# Fitting a nanobody to a HicB family protein

How can a binder cover greasy side chains while satisfying the charges and backbone groups among them? That is the problem at this site on a HicB family protein from Bacillota, where helices, strands and loops bring hydrophobic and polar groups together.

Target sequence: MKLSYYAVFQYDSDGICISFPDVPPALTCADNEPDGMKYAEEALELALHGMPVDEVPQASSAGQIAVSENQKLFLITAQLEERNGKLFGKNVVEL

Starting nanobody: QVQLVESGGGLVQPGRSLRLSCAASGYSFPFPYMAWYRQAPGKQRELVASIFFTGDTKYADSVKGRFTISRDNGKNTVYLQMNSLKPEDTAVYYCNVNRPYYWGQGTQVTVSS

Here is the predicted structure of the unmutated complex.
Amino acid sequence: MKLSYYAVFQYDSDGICISFPDVPPALTCADNEPDGMKYAEEALELALHGMPVDEVPQASSAGQIAVSENQKLFLITAQLEERNGKLFGKNVVEL
Amino acid sequence: QVQLVESGGGLVQPGRSLRLSCAASGYSFPFPYMAWYRQAPGKQRELVASIFFTGDTKYADSVKGRFTISRDNGKNTVYLQMNSLKPEDTAVYYCNVNRPYYWGQGTQVTVSS
Repeated sequence: MKLSYYAVFQYDSDGICISFPDVPPALTCADNEPDGMKYAEEALELALHGMPVDEVPQASSAGQIAVSENQKLFLITAQLEERNGKLFGKNVVEL
Repeated sequence: QVQLVESGGGLVQPGRSLRLSCAASGYSFPFPYMAWYRQAPGKQRELVASIFFTGDTKYADSVKGRFTISRDNGKNTVYLQMNSLKPEDTAVYYCNVNRPYYWGQGTQVTVSS
């Protein structure tokens, strides 16, 4: 199943800090936008892995998320399976 | 809240090795991104090395080939193996999981003859 949430990319002199207003544990950083898109998807998958499906946060729309200068929103989609009522991230399970 | 505790710093002679550890707590799952930064007196904090939960790593040019970052996802712990230490590696080393939010208190590394 595909789950999509907006990520806030915050740009500063050291790079990009990435957070998800609807998924607080999904936190990461990147040096550029292409890496940021990849790392944001990985962070989202990791934060959702093992979560009961009935606890999955409702996604906010872009209009519901306030952004400051030096911030951009990107819609990030993670692909997870549902197993026994919980989310399962394929790329998380290797350890 | 997230807590980060660095350890393993100390005073060493040039050419020796140290291993830093940072244990993260406050969440029950591995952080996607973990990093080591350092700050020498009068200088800005700089990235030393970073590692993702998938094992992907990045290093500052000044430490490439000498330092190795690794992590134990089961313990939510990140390590920095520092070999062939030089006086210019002297700094407070900080653990980080997302640059503006969660920083440790730092551990002092001093390389001096």

Numbering runs sequentially along each chain, without an antibody scheme. All structures and binding outcomes here are computed, not measured. Mutations are always in the binder, and each design is compared with the running best, initially the starting nanobody.

## Design 1

Do P32A and F53Y together affect binding to the target?

Prediction: They seem to; binding improves. The starting nanobody has no reliable placement, but now A32 in CDR1 rests on target A43. Y53 in CDR2 lies against target L46 and V92 and hydrogen-bonds to the target's V93 backbone. Neither mutation can be credited alone, and both enter the running best.

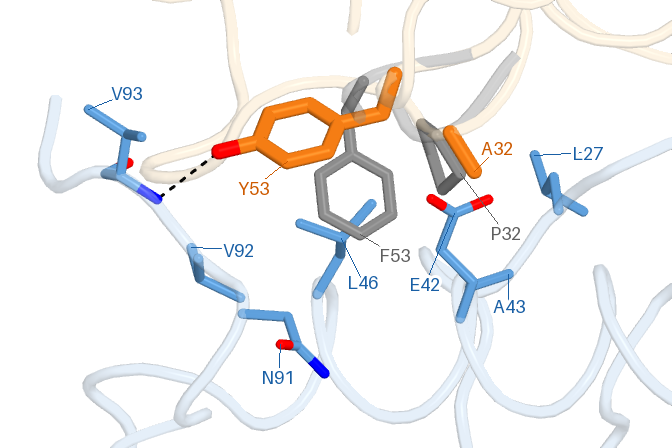
F53Y and P32A near target A43, L46, V92 and V93, with old side chains gray, new ones orange and target residues blue. Each close-up shows one of several predicted models, with close polar atoms joined by dashes; the description keeps to bonds found in a majority of the models.

## Design 2

In the model, does Y53Q tighten or loosen the complex?

Prediction: Neither; binding is about the same. Glutamine keeps the contact with target L46 and the V93 backbone bond, suggesting that an aromatic ring is not essential here. Binder D56 loses its hydrogen bond to target Y39. The running best keeps Y53.

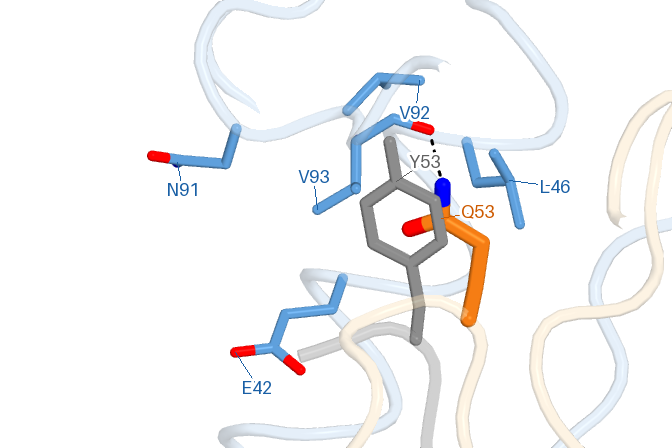
Y53Q beside target L46, V92 and V93.

## Design 3

True or false: P30F with Y101I costs the binder some binding.

Prediction: True; binding weakens, and the binder has no dependable pose. In the running best, P30 in CDR1 sits against target L46 and L95, while Y101 in CDR3 has no lasting contact. Phenylalanine may crowd the leucines, but either mutation could be responsible. Both are dropped.

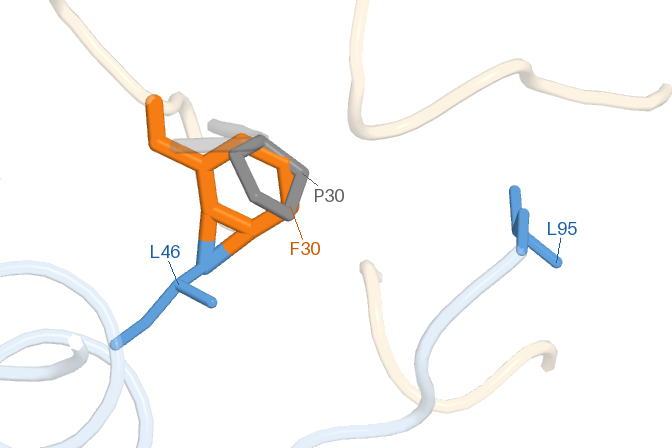
P30F beside target L46 and L95.

## Design 4

Judge the Y53G and N98D variant: does binding drop?

Prediction: Yes, steeply, and the placement becomes uncertain. Glycine removes the side chain that meets target L46, V92 and V93. Binder N98 in CDR3 hydrogen-bonds to the backbone of target I18 and T28, and aspartate lacks its amide donor. Either loss could matter, and neither mutation is kept.

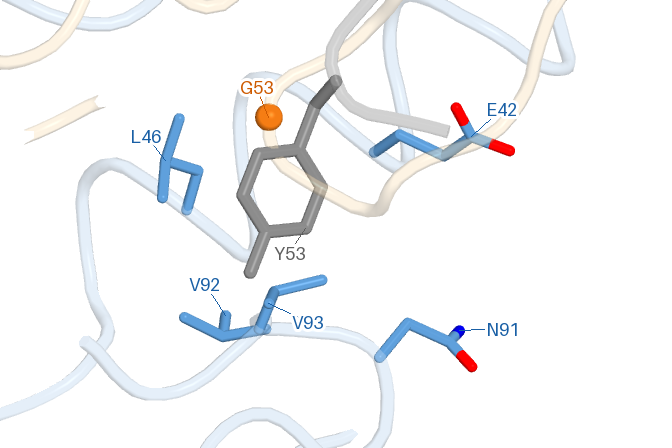
Y53G beside target L46, V92 and V93.

## Design 5

Would S28K disrupt binding?

Prediction: Yes, severely; the model finds no convincing pose. Binder S28 in CDR1 only grazes target L95, so its contacts do little to explain the loss. A long, charged side chain may suit that hydrophobic neighbor poorly. Serine stays.

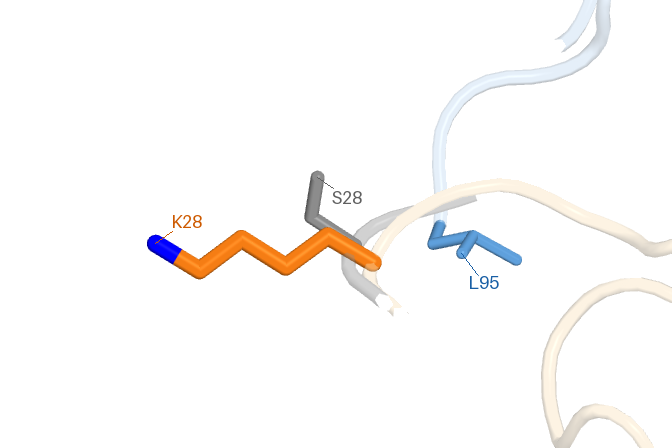
S28K overlaid beside target L95.

## Design 6

Does P100A affect binding?

Prediction: It seems to; binding weakens, with no settled pose. Binder P100 lies against C17 on a target strand. Alanine offers less surface and frees the backbone, so proline may both supply a contact and shape CDR3. It remains in the running best.

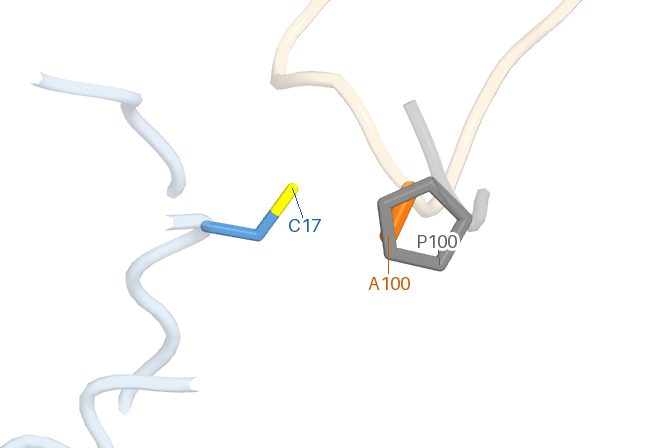
P100A overlaid beside target C17.

## Design 7

In the model, does F52Y tighten or loosen the complex?

Prediction: It tightens the complex. Binder F52 in CDR2 rests on target C29 and Y39. Tyrosine keeps the Y39 contact and adds a hydrogen bond to the C29 backbone. The gain probably comes from the hydroxyl satisfying a polar group on that strand. F52Y joins the running best.

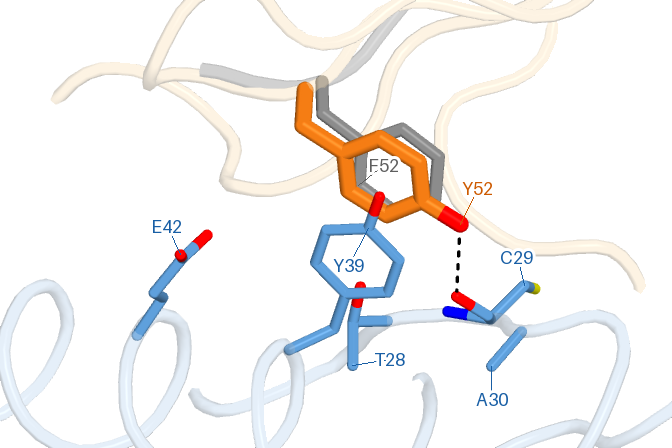
F52Y beside target C29 and Y39.

## Design 8

True or false: Y27F costs the binder some binding.

Prediction: True; much binding is lost, along with any reliable pose. Binder Y27 in CDR1 only brushes target P25 at this stage, which does not explain so large an effect. Since only the hydroxyl is removed, that group appears important. Tyrosine stays.

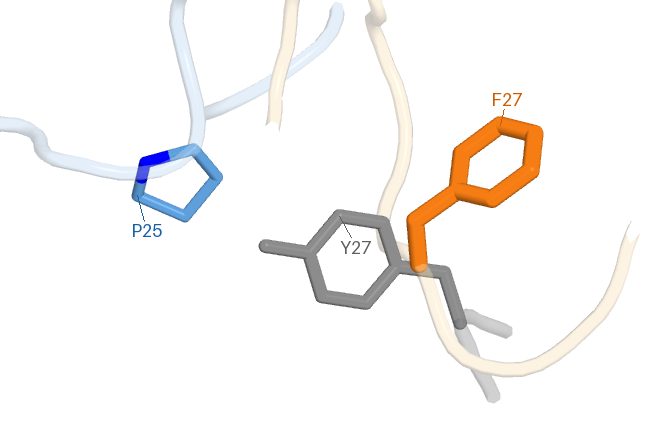
Y27F overlaid beside target P25.

## Design 9

Judge the Y33L and T54H variant: does binding drop?

Prediction: No, it holds roughly steady, though the pose shifts. In CDR1, Y33 covers target T28 and C29, whereas leucine just skims C29. In CDR2, T54 hardly reaches target E42, whereas histidine hydrogen-bonds to it through both backbone and side chain and also meets target N91. Binder R99 loses its salt bridge to target D12. Gains and losses may cancel, and neither mutation is kept.

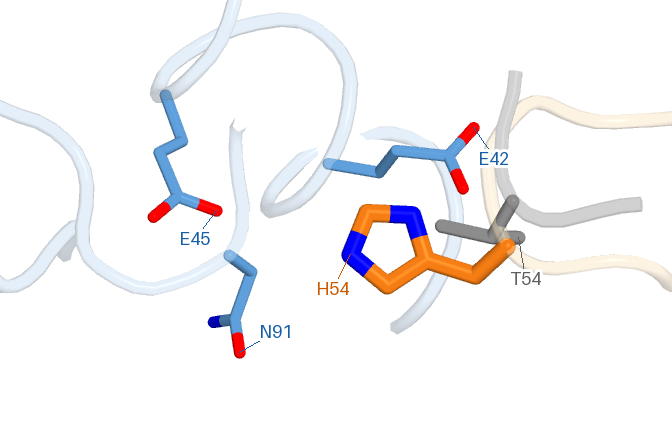
T54H beside target E42 and N91.

## Design 10

Would R99G disrupt binding?

Prediction: No, it enhances binding. Binder R99 in CDR3 forms a salt bridge with target D12 and touches D14 and C17, while glycine makes only slight contact with target C29. Meanwhile, binder Y53 and the T54 backbone both engage target E42. Removing arginine may let the binder settle against that helix, outweighing the lost charge pair. R99G is carried forward.

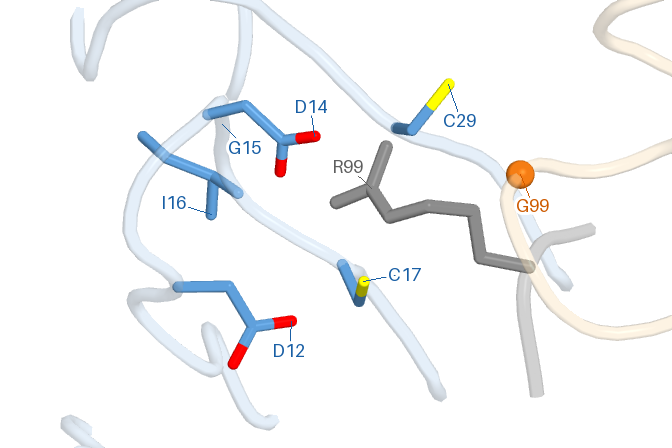
R99G near target D12, D14, C17 and C29.

## Design 11

Do N98L and G99S together affect binding?

Prediction: They seem to; binding weakens. Leucine rests on target L27 just as binder N98 does, and serine gives up glycine's faint contact with target C29. Such small changes leave the result unexplained, though CDR3 may lose useful flexibility. Both mutations are discarded.

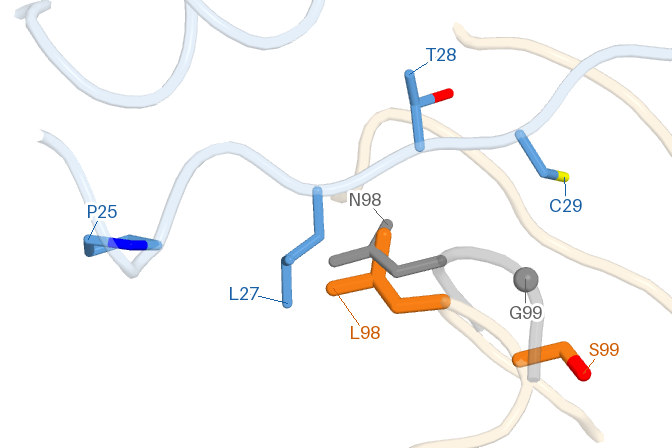
N98L and G99S near target L27 and C29.

## Design 12

In the model, does T54G tighten or loosen the complex?

Prediction: It tightens the complex. Binder T54 now hydrogen-bonds to target E42 through both side chain and backbone, and glycine keeps only the backbone bond. Binder Y53 trades its contact with target V92 for N91. Glycine may ease the CDR2 turn, making the side-chain bond dispensable. T54G enters the running best.

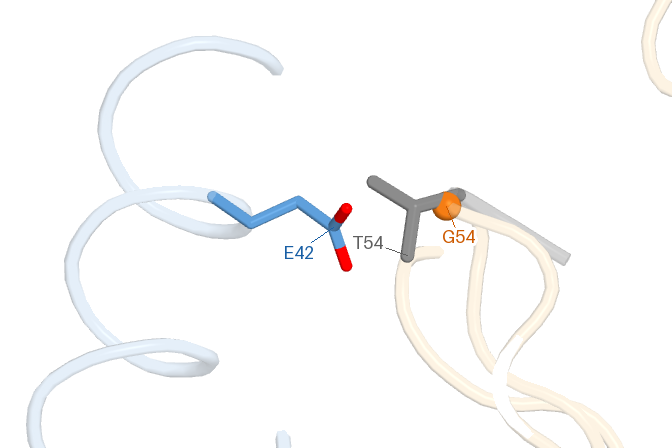
T54G beside target E42.

## Design 13

True or false: Y53K costs the binder some binding.

Prediction: True; binding falls sharply, and no clear pose emerges. Binder Y53 lies against target E42, L46 and N91 and hydrogen-bonds to the N91 and V93 backbones. Neutral glutamine is tolerated in design 2, so the trouble may be burying a charge beside target L46, even with E42 nearby. Y53 stays.

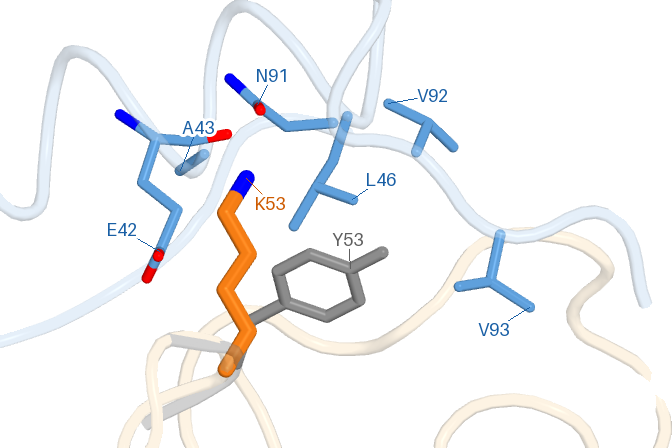
Y53K overlaid among target E42, L46, N91 and V93.

## Design 14

Judge the Y52R variant: does binding drop?

Prediction: Yes, it drops. Arginine preserves tyrosine's contacts with target C29 and Y39 and adds a hydrogen bond to target T28. However, binder Y53 loses target E42 and its N91 backbone bond, and binder Y27 loses the bond it now makes to the target's P25 backbone. One local gain seems to unsettle the wider interface, and Y52 is retained.

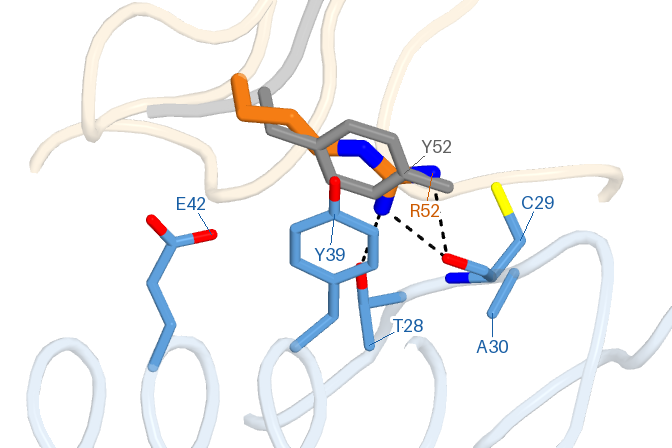
Y52R beside target T28, C29 and Y39.

## Design 15

Would G99D disrupt binding?

Prediction: Yes, binding weakens. In place of glycine's light touch on target C29, aspartate grazes target C17, L27 and T28 without gaining a charge partner. Binder Y27 also loses its hold on target P25. Since glycine beats arginine too, this position may do best without a side chain. G99 stays.

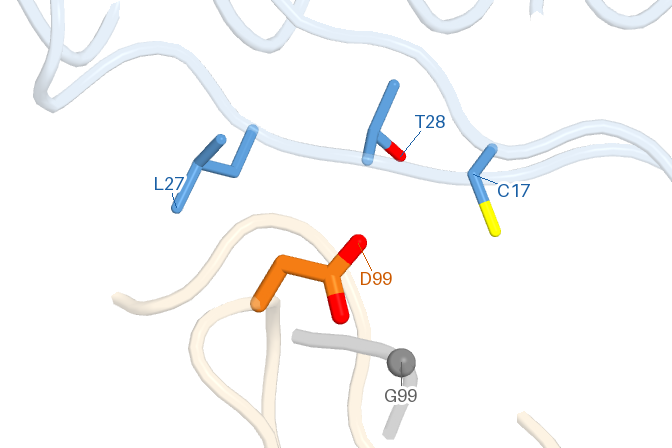
G99D near target C17, L27 and T28, with the old binder overlaid.

## Design 16

Does Y33E affect binding?

Prediction: It seems to; binding weakens greatly, and the binder adopts a different pose. Binder Y33 covers target C29, whereas glutamate finds no stable contact. With leucine tolerated alongside T54H in design 9, hydrophobic character may matter more than the ring itself. Y33 is kept.

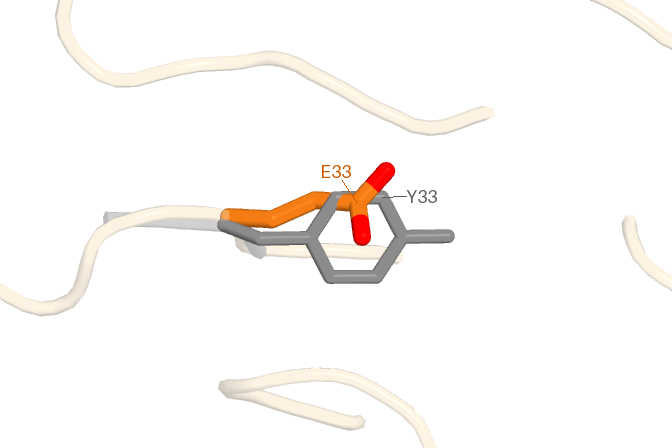
Y33E with the old binder overlaid and no target residue near enough to draw.

## Design 17

In the model, does A32V tighten or loosen the complex?

Prediction: It loosens the complex. Binder A32 touches only target A43, while valine also reaches target T28 and E42. Yet binder Y53 loses its packing on target E42 and N91, and G54 loses its backbone bond to E42. The branched side chain probably wedges CDR2 away. Alanine stays.

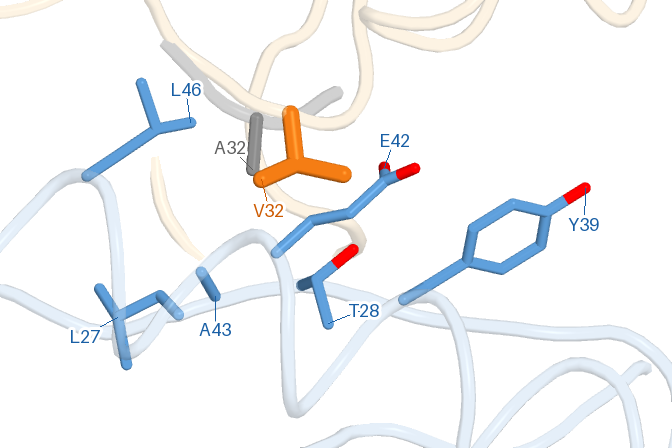
A32V beside target T28, E42 and A43.

## Design 18

True or false: F29V costs the binder some binding.

Prediction: False; binding is about the same. Binder F29 in CDR1 fills the space by target P25, L46 and A47, which valine only skims. Binder P30 gains contact with target L46, and Y53 swaps target N91 for V92, perhaps compensating. The running best keeps F29.

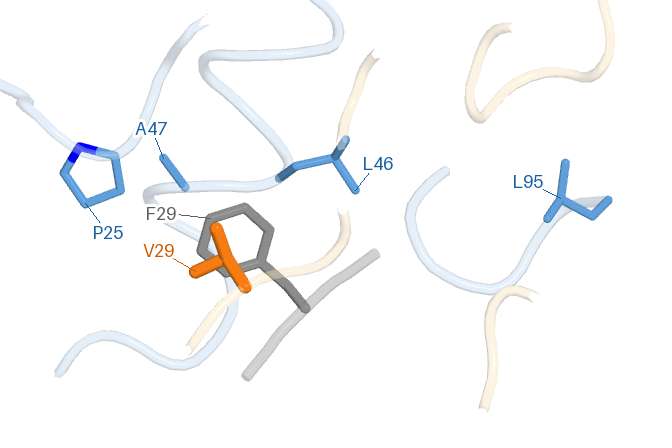
F29V beside target P25, L46 and A47.

## What this target wants from a binder

The overall best is design 12, carrying P32A, F52Y, F53Y, T54G and R99G. It has a confidently modelled interface and is predicted to bind far better than the start.

Final sequence: QVQLVESGGGLVQPGRSLRLSCAASGYSFPFAYMAWYRQAPGKQRELVASIYYGGDTKYADSVKGRFTISRDNGKNTVYLQMNSLKPEDTAVYYCNVNGPYYWGQGTQVTVSS

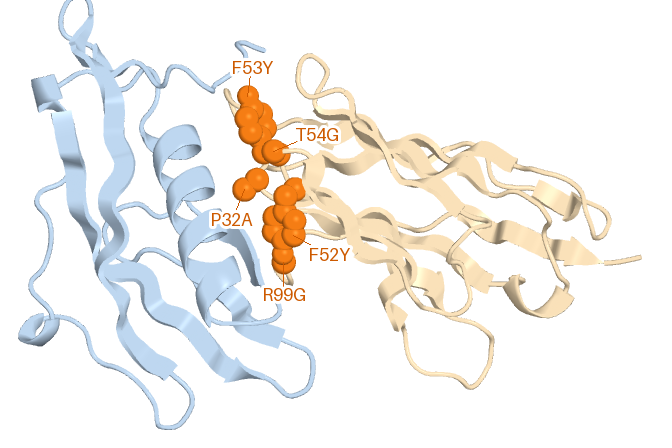
The final complex, with the target pale blue, the binder pale orange and side chains that differ from the start as orange spheres.

The predictions favor neutral side chains that combine packing with hydrogen bonds to the target's backbone: binder Y27 at target P25, Y52 at C29, and Y53 at N91 and V93. Glutamine is also tolerated at binder position 53. Small residues are preferred nearby, with alanine at 32 against target A43 and glycine at 54 and 99.

Hydrophobic contacts come from binder F29, where valine also serves, and from P30, Y33 and P100. Binder N98 and Y101 rest on target L27. Binder D56 and K58 form salt bridges with target K38 and D31, though no mutation tests them.

The predictions argue against lysine at binder positions 28 and 53, glutamate at 33, arginine at 52, and arginine or aspartate at 99. They also discourage enlarging A32, replacing P100 with alanine or removing the Y27 hydroxyl. An extra contact seems worthwhile only if the rest of the interface stays seated.